# Reading a Helical Interface: A Minibinder Against a Deazaflavin-Dependent Oxidoreductase

## The target and its site

The target is a nitroreductase family deazaflavin-dependent oxidoreductase from the Terrabacteria group, and the sequence used here may be one domain of it.

Target sequence: MGLGSKLRIGWLYTINHSLNRLTGRWARQGSEHFSIVRTVGRKSGKTFETPIIVRPIEGGFVCELTYGPEVNWYRNLVAANGGEIVHNGVTTKIVGLEPMTTAEGIAAFTPFQRRVLRMLKRTHFVKLIAA

The binder is a 92-residue helical minibinder. All the structures here are computed, and each effect comes from comparing a prediction model's interface scores between designs, so nothing has been measured.

Starting design: MSRRERRRARLIAELASDIFFFLSVLRRTPEENRSPVERDQIVILELMQAAVEADDYSPRTLRALREFLDQFPPEQREVLEELWQLMVEIAQ

This is the structural model for those sequences.
């Protein structure tokens, strides 16, 4: 419970002044894992773009899934039997989904990324099948 | 750029990429469903992110981050420690 200290609050306020620009800078600094998934809403019919991190693999991409509101993009992909991934300005058509075991999914990530995923107990992965 | 500057740039890019990945995974959980530990993880990562943005690897900043980091449970501290050590290396 020591995380509410005045130092952390003051530091956070200093940081918030710059936060709205960090995503743009990080994309420019070459995060090769930055992606957007485009899906069609299963109820609205509208197009949604959701930032995600994926790992390129043979035949598509690996993506980690969690339960909750972020699952909406996945459910939209399932309902539409596909969508699009935009990565580094390249749009890839997704034509299917394939479940993965935890071992298969985690293995696609870097050593640091695997430690994060294990620490957060993330076990659900899917392959997004490219056209 | 000198060899030292190229190495520094590489370390900063690695740090930035790792912070971005970690935040992205945490932020998949809606704000209302985040645990206290997850909220604190986001806070310290945002502080590290802002330090990267400000190019601030000063002893003062590293010490403040160290103090915050030390309050995490061991499992969460270990992964965050790796990022802090990258910051220390960049400062050298």
């Amino acid at each position: 419970m020591g995380l509410g200290s005045k130092l952390r609050i003051g530091w956070l306020y200093t940081i918030n002044h710059s936060l709205n620009r960090l995503t743009g800078r990080w994309a420019r600094q070459g995060s090769e894992h930055f992606s957007i998934v485009r899906t069609v809403g299963r109820k609205s019919g509208k197009t949604f773009e959701t930032p995600i991190i994926v790992r390129p693999i043979e035949g598509g991409f690996v993506c980690e899934l969690t339960y909750g509101p972020e699952v909406n993009w996945y459910r939209n992909l399932v309902a539409a039997n596909g969508g699009e991934i935009v990565h580094n300005g390249v749009t890839t058509k997704i034509v299917g989904l394939e479940p993965m075991t935890t071992a298969e999914g985690i293995a696609a990530f870097t050593p640091f990324q695997r430690r994060v995923l294990r620490m957060l107990k993330r076990t659900h992965f899917v392959k997004l099948i490219a056209a | 750029m000198s060899r030292r500057e190229r190495r520094r740039a590489r370390l900063i890019a690695e740090l930035a990429s790792d912070i971005f990945f970690f935040l992205s995974v945490l932020r998949r959980t809606p704000e209302e469903n985040r645990s206290p530990v997850e909220r604190d993880q986001i806070v310290i990562l945002e502080l590290m992110q802002a330090a990267v943005e400000a190019d601030d690897y000063s002893p003062r900043t590293l010490r403040a981050l160290r103090e915050f980091l030390d309050q995490f449970p061991p499992e969460q501290r270990e992964v965050l420690e790796e990022l802090w050590q990258l910051m220390v290396e960049i400062a050298q």

The site is built largely from target helices. One stretch offers W11 and I15, the next runs from L19 through W26 to H33, and a third spans F112 to L120. Strand residues P51 and I53 and loop residues such as F34 and T66 complete it. The surface mixes greasy and aromatic side chains with several positive ones, including R25, R28 and R115.

In the starting design, helix 1 of the binder makes most of the contacts, with helices 2 and 4 on either side. Each trial below alters the template, meaning the best design so far, and the template changes only when a variant is predicted to beat it.

## The aromatic stretch of helix 1

Trial 1 makes the substitutions F22L/D40L, one in helix 1 and one in helix 2. The variant is a far poorer predicted binder, and the template stays. In the template, F22 rests against the target's V116 and M119, while D40 has no lasting contact with the target. The model no longer places the variant with confidence, so there are no new contacts to compare. Leucine is smaller than phenylalanine and has no ring, which may leave this greasy patch poorly filled, though D40L changed at the same time.

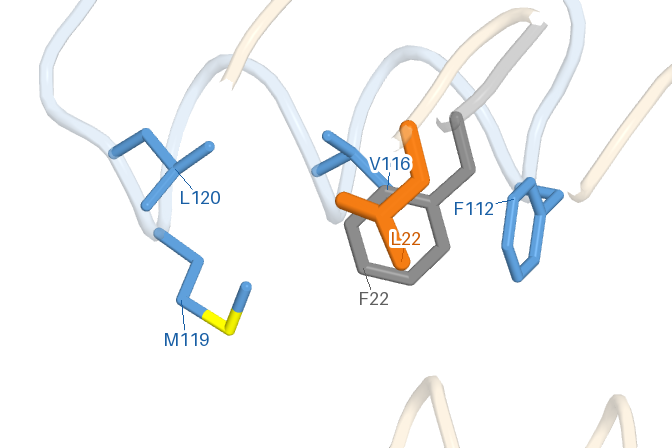
Close-up of F22L with target residues F112, V116, M119 and L120; the old side chain is gray, the new one orange and the target's residues blue. The close-ups each come from a single predicted structure, whose polar contacts are dashed; the text counts only contacts that most of the models share.

Trial 2 returns to position 22 with A16E/F22N, both in helix 1. Binding is predicted to weaken, and the variant is set aside. N22 still meets V116 but loses M119, while E16 keeps the contact with W26 that A16 had. Nearby, F20 gains G30 and H33, and V25 gains V116, yet these do not rescue the score. A likely reason is that polar asparagine suits the greasy V116 and M119 poorly, although the share due to A16E is unknown.

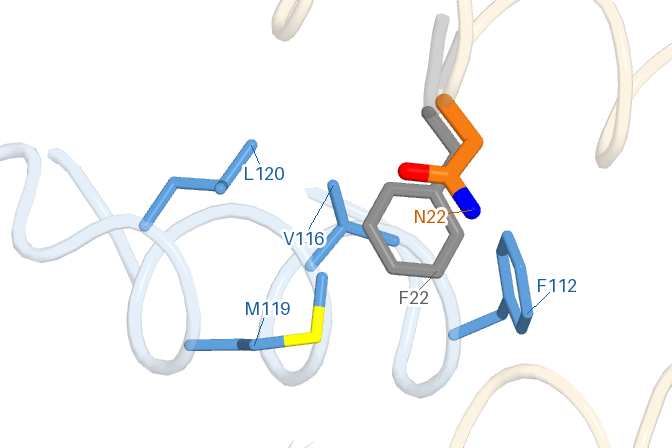
Close-up of F22N with target residues F112, V116, M119 and L120.

Trial 3 combines F21V/E67N/E82Q, spread over helices 1, 3 and 4. The modelled interaction gets much weaker, so the template is kept. F21 is the busiest residue of the starting interface, touching I53, F109, Q113, V116 and L117. E82 lies against F112 and forms a salt bridge with R115, and E67 has no lasting contact. Confidence in the pose is lost again. Valine is probably too small to fill the space of a phenylalanine, but the trial cannot separate that from the lost charge at 82.

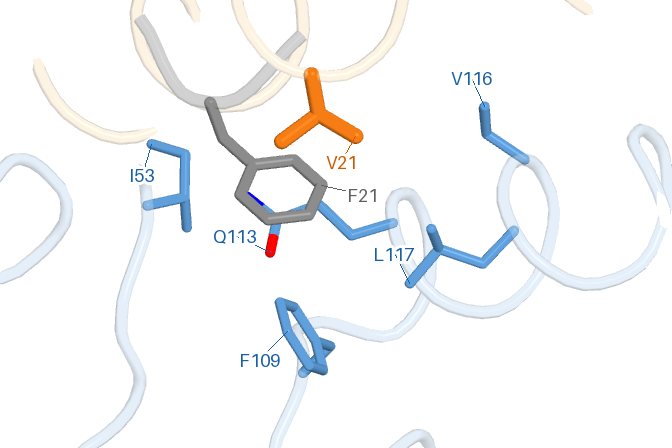
Close-up of F21V with target residues I53, F109, Q113, V116 and L117.

Trial 4 tests F21I/D40S. This too is predicted to weaken binding by a large margin, and the template does not change. The contacts at stake are the same five around F21, and D40 again has none to lose. The model cannot settle on a pose. Isoleucine is bulkier than valine but still lacks a ring, so an aromatic side chain may be what this spot requires.

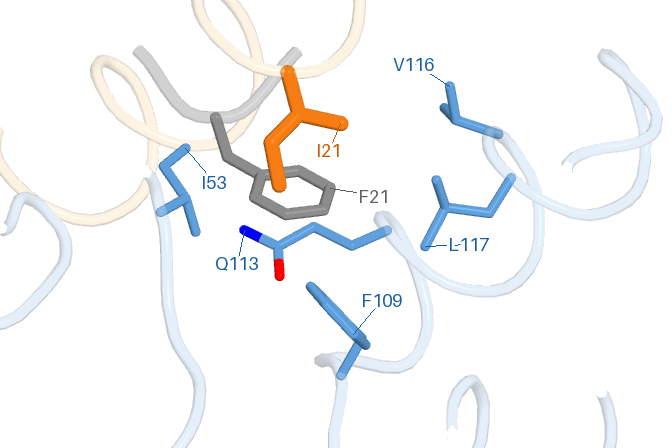
Close-up of F21I with target residues I53, F109, Q113, V116 and L117.

## Helices 1 and 2 around W26

Trial 5 pairs A16G in helix 1 with A50V in helix 2. The predicted binding is about level with the template, which is retained. G16 has little more than a glancing contact with W26, where A16 packed against it. V50 moves from I15 to N16. Elsewhere, F20 gains G30, L47 gains Y13 and F68 gains M1, and these small gains may offset the small losses.

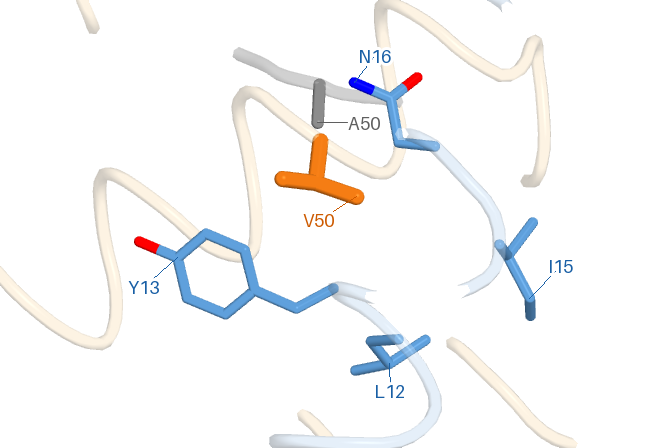
Close-up of A50V with target residues L12, Y13, I15 and N16.

Trial 6 applies F21W/Q49K, in helices 1 and 2. The variant is a better predicted binder and becomes the new template. W21 keeps F109, Q113, V116 and L117, and exchanges I53 for H33. K49 lies against W26 just as Q49 did. F20 now reaches Q29, G30 and H33 but gives up F34, while V25 loses L120 and its backbone hydrogen bond to R122. Tryptophan offers a larger aromatic surface, which plausibly helps here, though Q49K came with it.

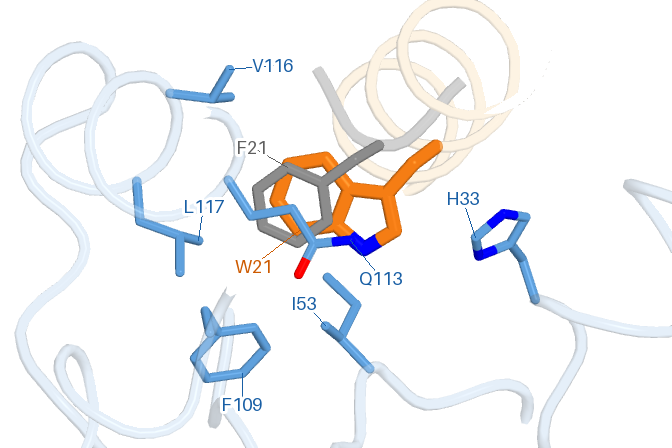
Close-up of F21W with target residues H33, I53, F109, Q113, V116 and L117.

## Helix 1 from end to end

Trial 7 introduces A13D/S24F in helix 1 and E31P in the loop after it. The modelled interaction gets stronger, and all three substitutions are carried forward. A13 only grazed Q29, whereas D13 forms a salt bridge with the target's R28. S24 had no lasting contact in this template, and F24 packs against F34 and I53. Position 31 touches nothing before or after. The new charge pair and the added greasy contact are the likely sources of the gain, in shares the trial cannot divide.

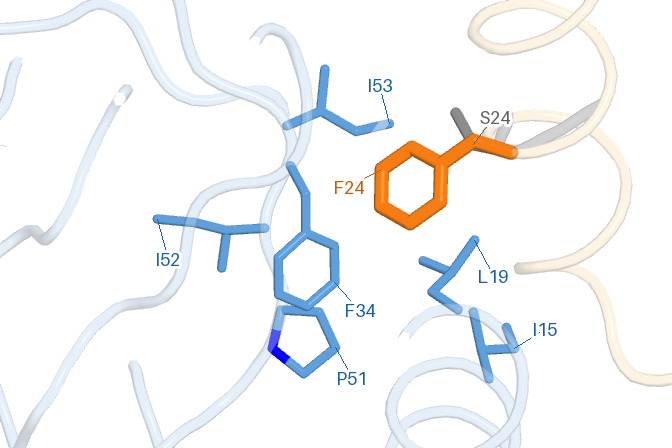
Close-up of S24F, with the old binder laid onto the new pose, showing target residues I15, L19, F34, P51, I52 and I53.

Trial 8 makes R28K/E53R, in helices 1 and 2. The result is a poorer predicted binder, and the template stands. The binder's R28 uses its side chain to hydrogen-bond the backbone of P51 and also T66, packs against I53, and bonds Y67 through its own backbone. K28 keeps all of this except the bond to P51. E53 loses its hydrogen bond to W26, and R53 merely brushes L22 and W26. Lysine has fewer hydrogen-bonding groups than arginine, which may explain part of the drop, but E53R may matter as much.

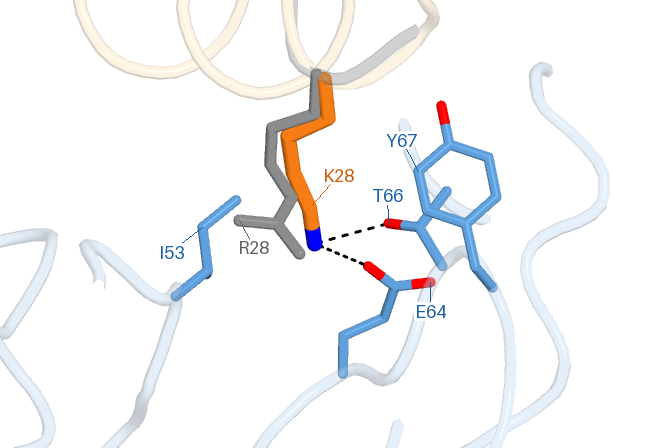
Close-up of R28K, with the old binder laid onto the new pose, showing target residues I53, E64, T66 and Y67.

Trial 9 substitutes Q41S/K49Q, both in helix 2. Predicted binding hardly moves, and the template remains. Q41 had only a marginal contact with M119, and S41 has none. Q49 lies against W26 as K49 did, so a positive charge seems unnecessary for that contact. F68 gains I9 and Q71 gains M1, while A16 loses R25 and F20 loses H33.

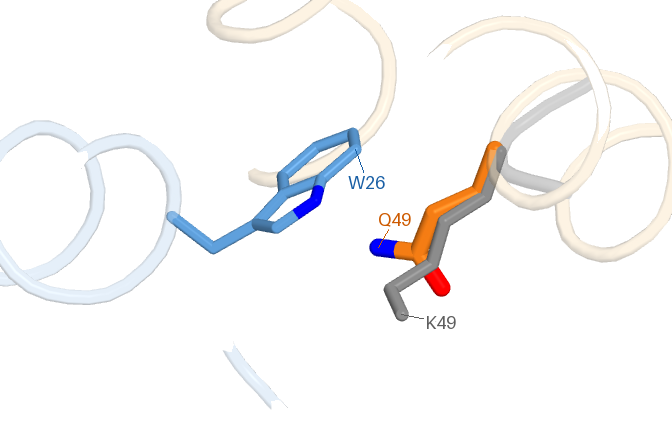
Close-up of K49Q, with the old binder laid onto the new pose, showing target residue W26.

Trial 10 changes two contact residues of helix 1, F20G/R28L. The variant scores as an equal of the template, which is not replaced. F20 packed against W26, Q29, G30 and H33, and G20 only skims Q29 and H33. L28 gives up the side-chain hydrogen bonds to P51 and T66, but it packs against P51 and I53 and keeps the backbone bond to Y67. S17 now bonds H33 through its backbone, and A16 loses Q29. On contacts alone a drop would be expected, and they do not explain why none is predicted.

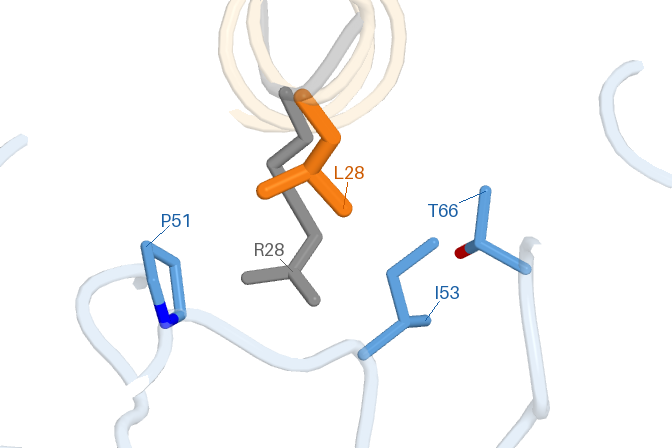
Close-up of R28L, with the old binder laid onto the new pose, showing target residues P51, I53 and T66.

Trial 11 combines R27E/R28S in helix 1 with V79T in helix 4. No real change in binding is predicted, and the template carries on. Position 27 has no lasting contact either way. S28 keeps only the backbone bond to Y67. T79 touches R115 and V116, where V79 met F112, R115 and M119. V25 gains a backbone hydrogen bond to R122, and F20 loses H33. Again the contacts lost at 28 do not show up in the score, and the reason is unclear.

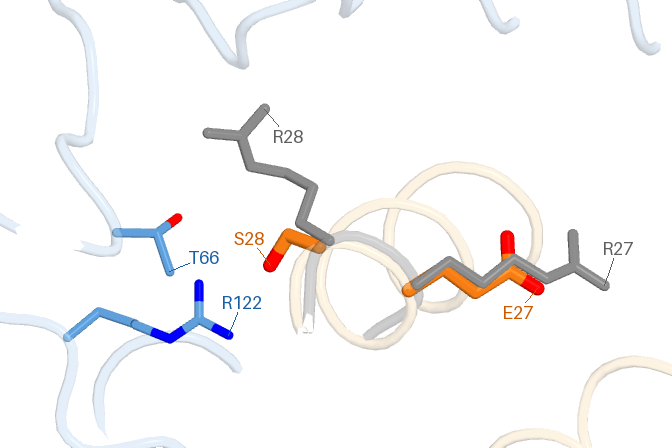
Close-up of R28S and R27E, with the old binder laid onto the new pose, showing target residues T66 and R122.

## Helix 4 beside R115

Trial 12 joins R27L in helix 1 to L83E in helix 4. Binding is predicted to strengthen, and the variant becomes the template. E83 still lies against F112, as L83 did, and adds a salt bridge with R115. L27 gains a backbone hydrogen bond to W11. Q41 now packs against M119, V79 trades F112 and R115 for V116, and the binder's R28 sits near the target's R122, a pairing of like charges. A negative side chain suits positive R115, a probable part of the gain alongside R27L.

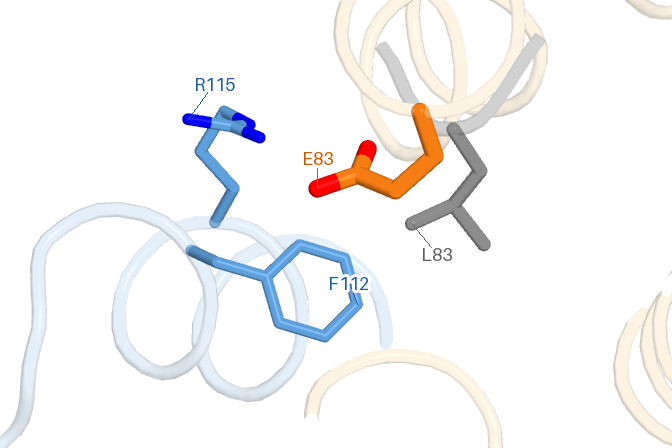
Close-up of L83E with target residues F112 and R115.

Trial 13 tries K49Q/E82Q, in helices 2 and 4. The variant and the template are predicted to bind about equally well, so the template holds. Q49 again keeps W26. Q82 replaces the salt bridge and packing at R115 with a hydrogen bond. V79 gains R115, but D13 loses its salt bridge with the target's R28, F20 loses L19 and Q41 loses M119. E83 may still supply the negative charge that R115 favors, softening the loss at 82.

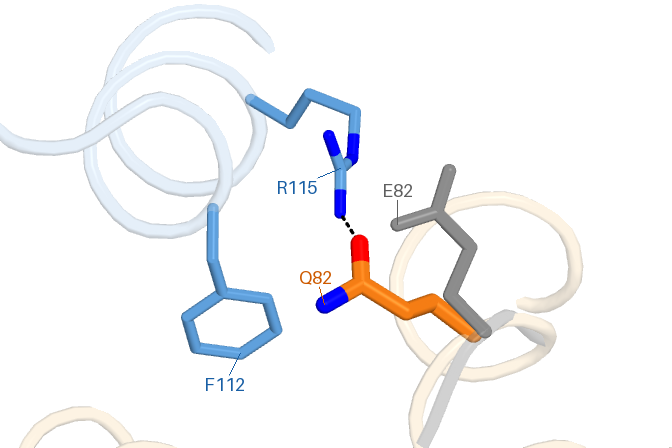
Close-up of E82Q, with the old binder laid onto the new pose, showing target residues F112 and R115.

## Across the site, from helix 1 to helix 4

Trial 14 makes W21P/F24I in helix 1. The modelled interaction gets far weaker, and the template is untouched. W21 holds H33, F109, Q113, V116 and L117, while F24 now packs against L19, F34, P51 and I52. The model has no reliable placement for the variant. Proline lacks the aromatic ring and tends to disrupt helices, so W21P is a plausible cause, but F24I cannot be cleared.

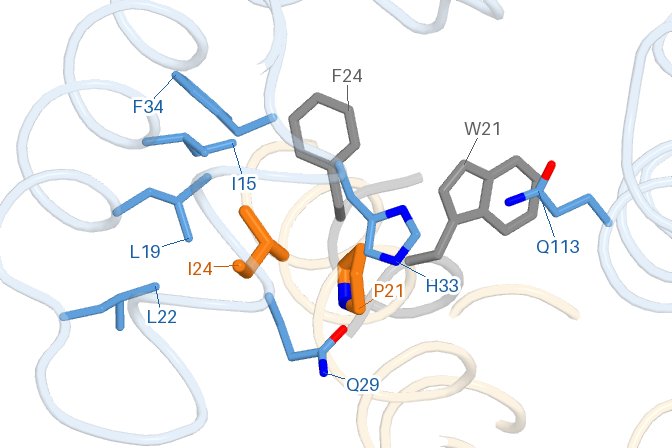
Close-up of W21P and F24I, with the variant laid onto the earlier design's pose, showing target residues I15, L19, L22, Q29, H33, F34 and Q113.

Trial 15 pairs V25Q in helix 1 with V79F in helix 4. It is a much poorer predicted binder, and the template persists. Here the pose survives. Q25 leaves I53 for V116, and F79 touches R115 and M119 instead of V116 and M119. F20 loses L19, L26 loses L120, and the binder's R28 swaps L12 for T66. Polar glutamine probably fits the greasy surroundings of V25 less well, yet these modest shifts do not fully account for so large a fall.

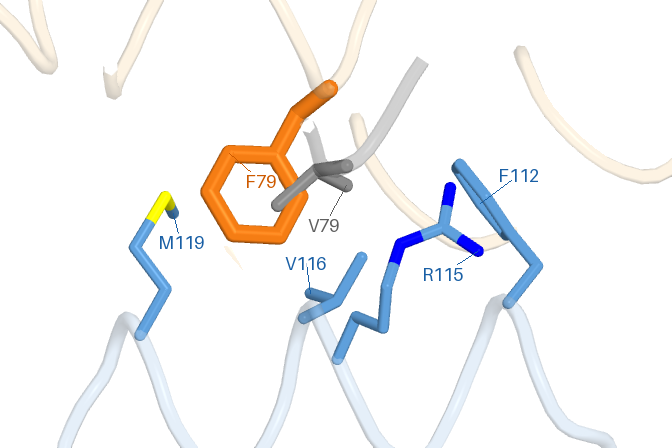
Close-up of V79F with target residues F112, R115, V116 and M119.

Trial 16 applies A9E/F20W in helix 1 and N33R in the loop. The variant is predicted to bind better and takes over as template. E9, where alanine had no lasting contact, forms a salt bridge with the target's R25. W20 keeps L19, W26, Q29, G30 and H33, gives up L22, and adds F34 and a hydrogen bond to N20. R33 only grazes Y67. F24 gains I15, while K49 now sits near R21, also positive, R28 loses L12 and T29 loses its backbone bond to W11. The new charge pair and the larger aromatic side chain both plausibly help, and neither was tested alone.

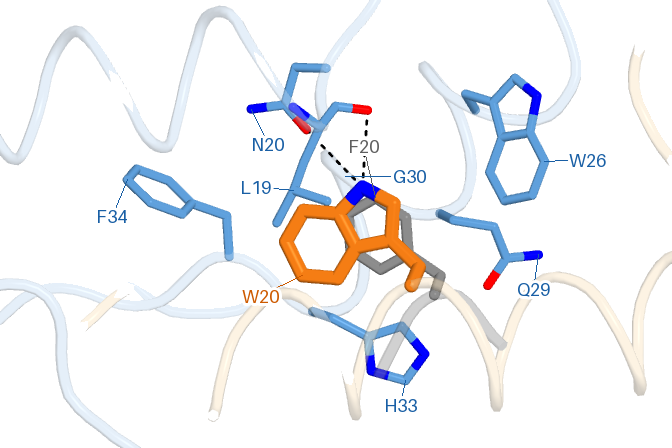
Close-up of F20W with target residues L19, N20, W26, Q29, G30, H33 and F34.

Trial 17 substitutes V52L/E53M, neighbors in helix 2. The outcome is a predicted tie, and the template is kept. L52 barely reaches L22, where V52 packed against W26. E53 gives up a salt bridge with R21 and a hydrogen bond to W26, but M53 packs against L22, T23 and W26. L23 gains W26, while A16 loses W26, W20 loses L19 and F24 loses I15. Methionine's greasy contacts may make up for the lost charge pair.

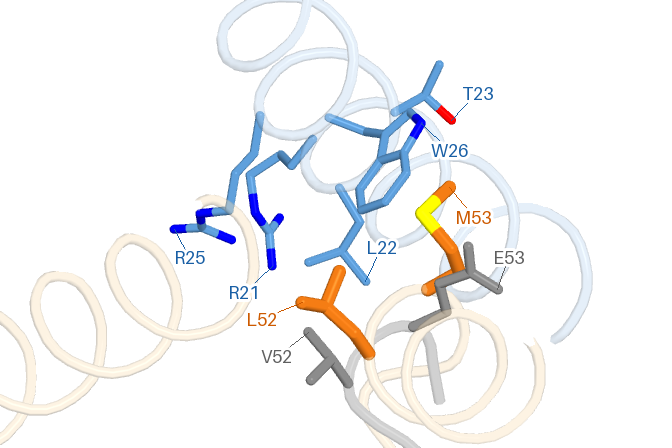
Close-up of E53M and V52L with target residues R21, L22, T23, R25 and W26.

Trial 18 makes W21R/R28I in helix 1 and E78L in helix 4. Binding is predicted to weaken greatly, so the template is not updated. W21 has the same five partners as before. R28 bonds the backbone of P51 and also T66 with its side chain, bonds W11 through its backbone, and packs against P51 and I53. E78 hardly meets R115. The model loses its confident placement. Charged arginine is a poor stand-in for an aromatic ring among largely greasy partners, which may be the main problem, though R28I is also suspect.

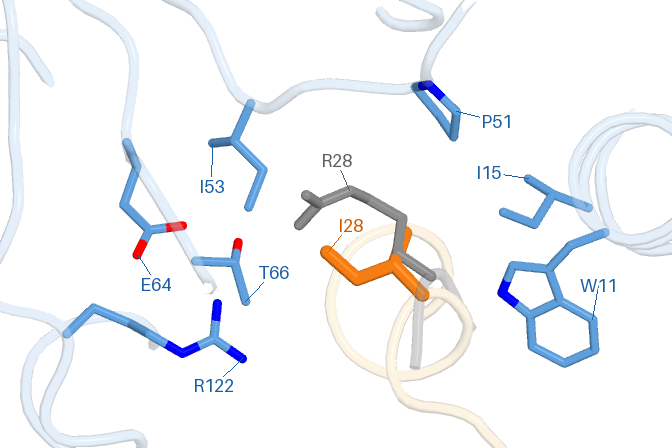
Close-up of R28I, with the variant laid onto the earlier design's pose, showing target residues W11, I15, P51, I53, E64, T66 and R122.

## The finished interface

The best design overall is the template that emerged from trial 16. It is predicted to bind far better than the starting design, and the model is confident of its interface.

Final design: MSRRERRRERLIDELASDIWWFLFVLLRTPPERRSPVERDQIVILELMKAAVEADDYSPRTLRALREFLDQFPPEQREVLEEEWQLMVEIAQ

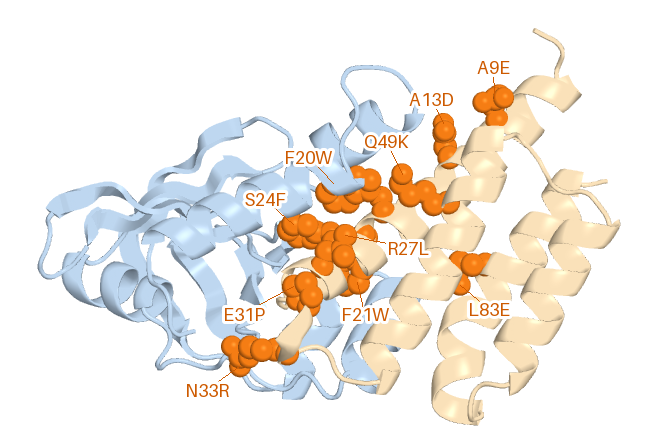
The whole final complex, with the target pale blue, the binder pale orange, and the side chains that differ from the start shown as orange spheres.

## What this target wants from a binder

The predictions favor a helix 1 rich in aromatic side chains. Position 21 has the clearest case: it needs a large ring, with tryptophan in the best design, and every trial that put valine, isoleucine, proline or arginine there fell sharply, though always alongside other changes. Phenylalanine is favored at 22, since both trials that replaced it lost ground. Phenylalanine at 24 and tryptophan at 20 arrived in successful combinations, but the even result with F20G means that 20 is less certain. Position 25 appears to prefer a greasy residue.

Around this core, the predictions favor negative side chains facing the target's positive ones: positions 9 and 13 toward R25 and R28, and 82 and 83 toward R115. E82Q cost little while E83 was present, so one acid there may be enough. At 53, glutamate and methionine score alike, while arginine appeared in a weaker pair. At 49, lysine and glutamine look interchangeable.

Arginine at 28 makes many contacts, yet its value is unsettled: leucine and serine came out even, while lysine and isoleucine appeared in weaker combinations. The things to avoid are small or polar replacements in the aromatic core, proline within helix 1, and the assumption that a longer list of contacts always means stronger predicted binding.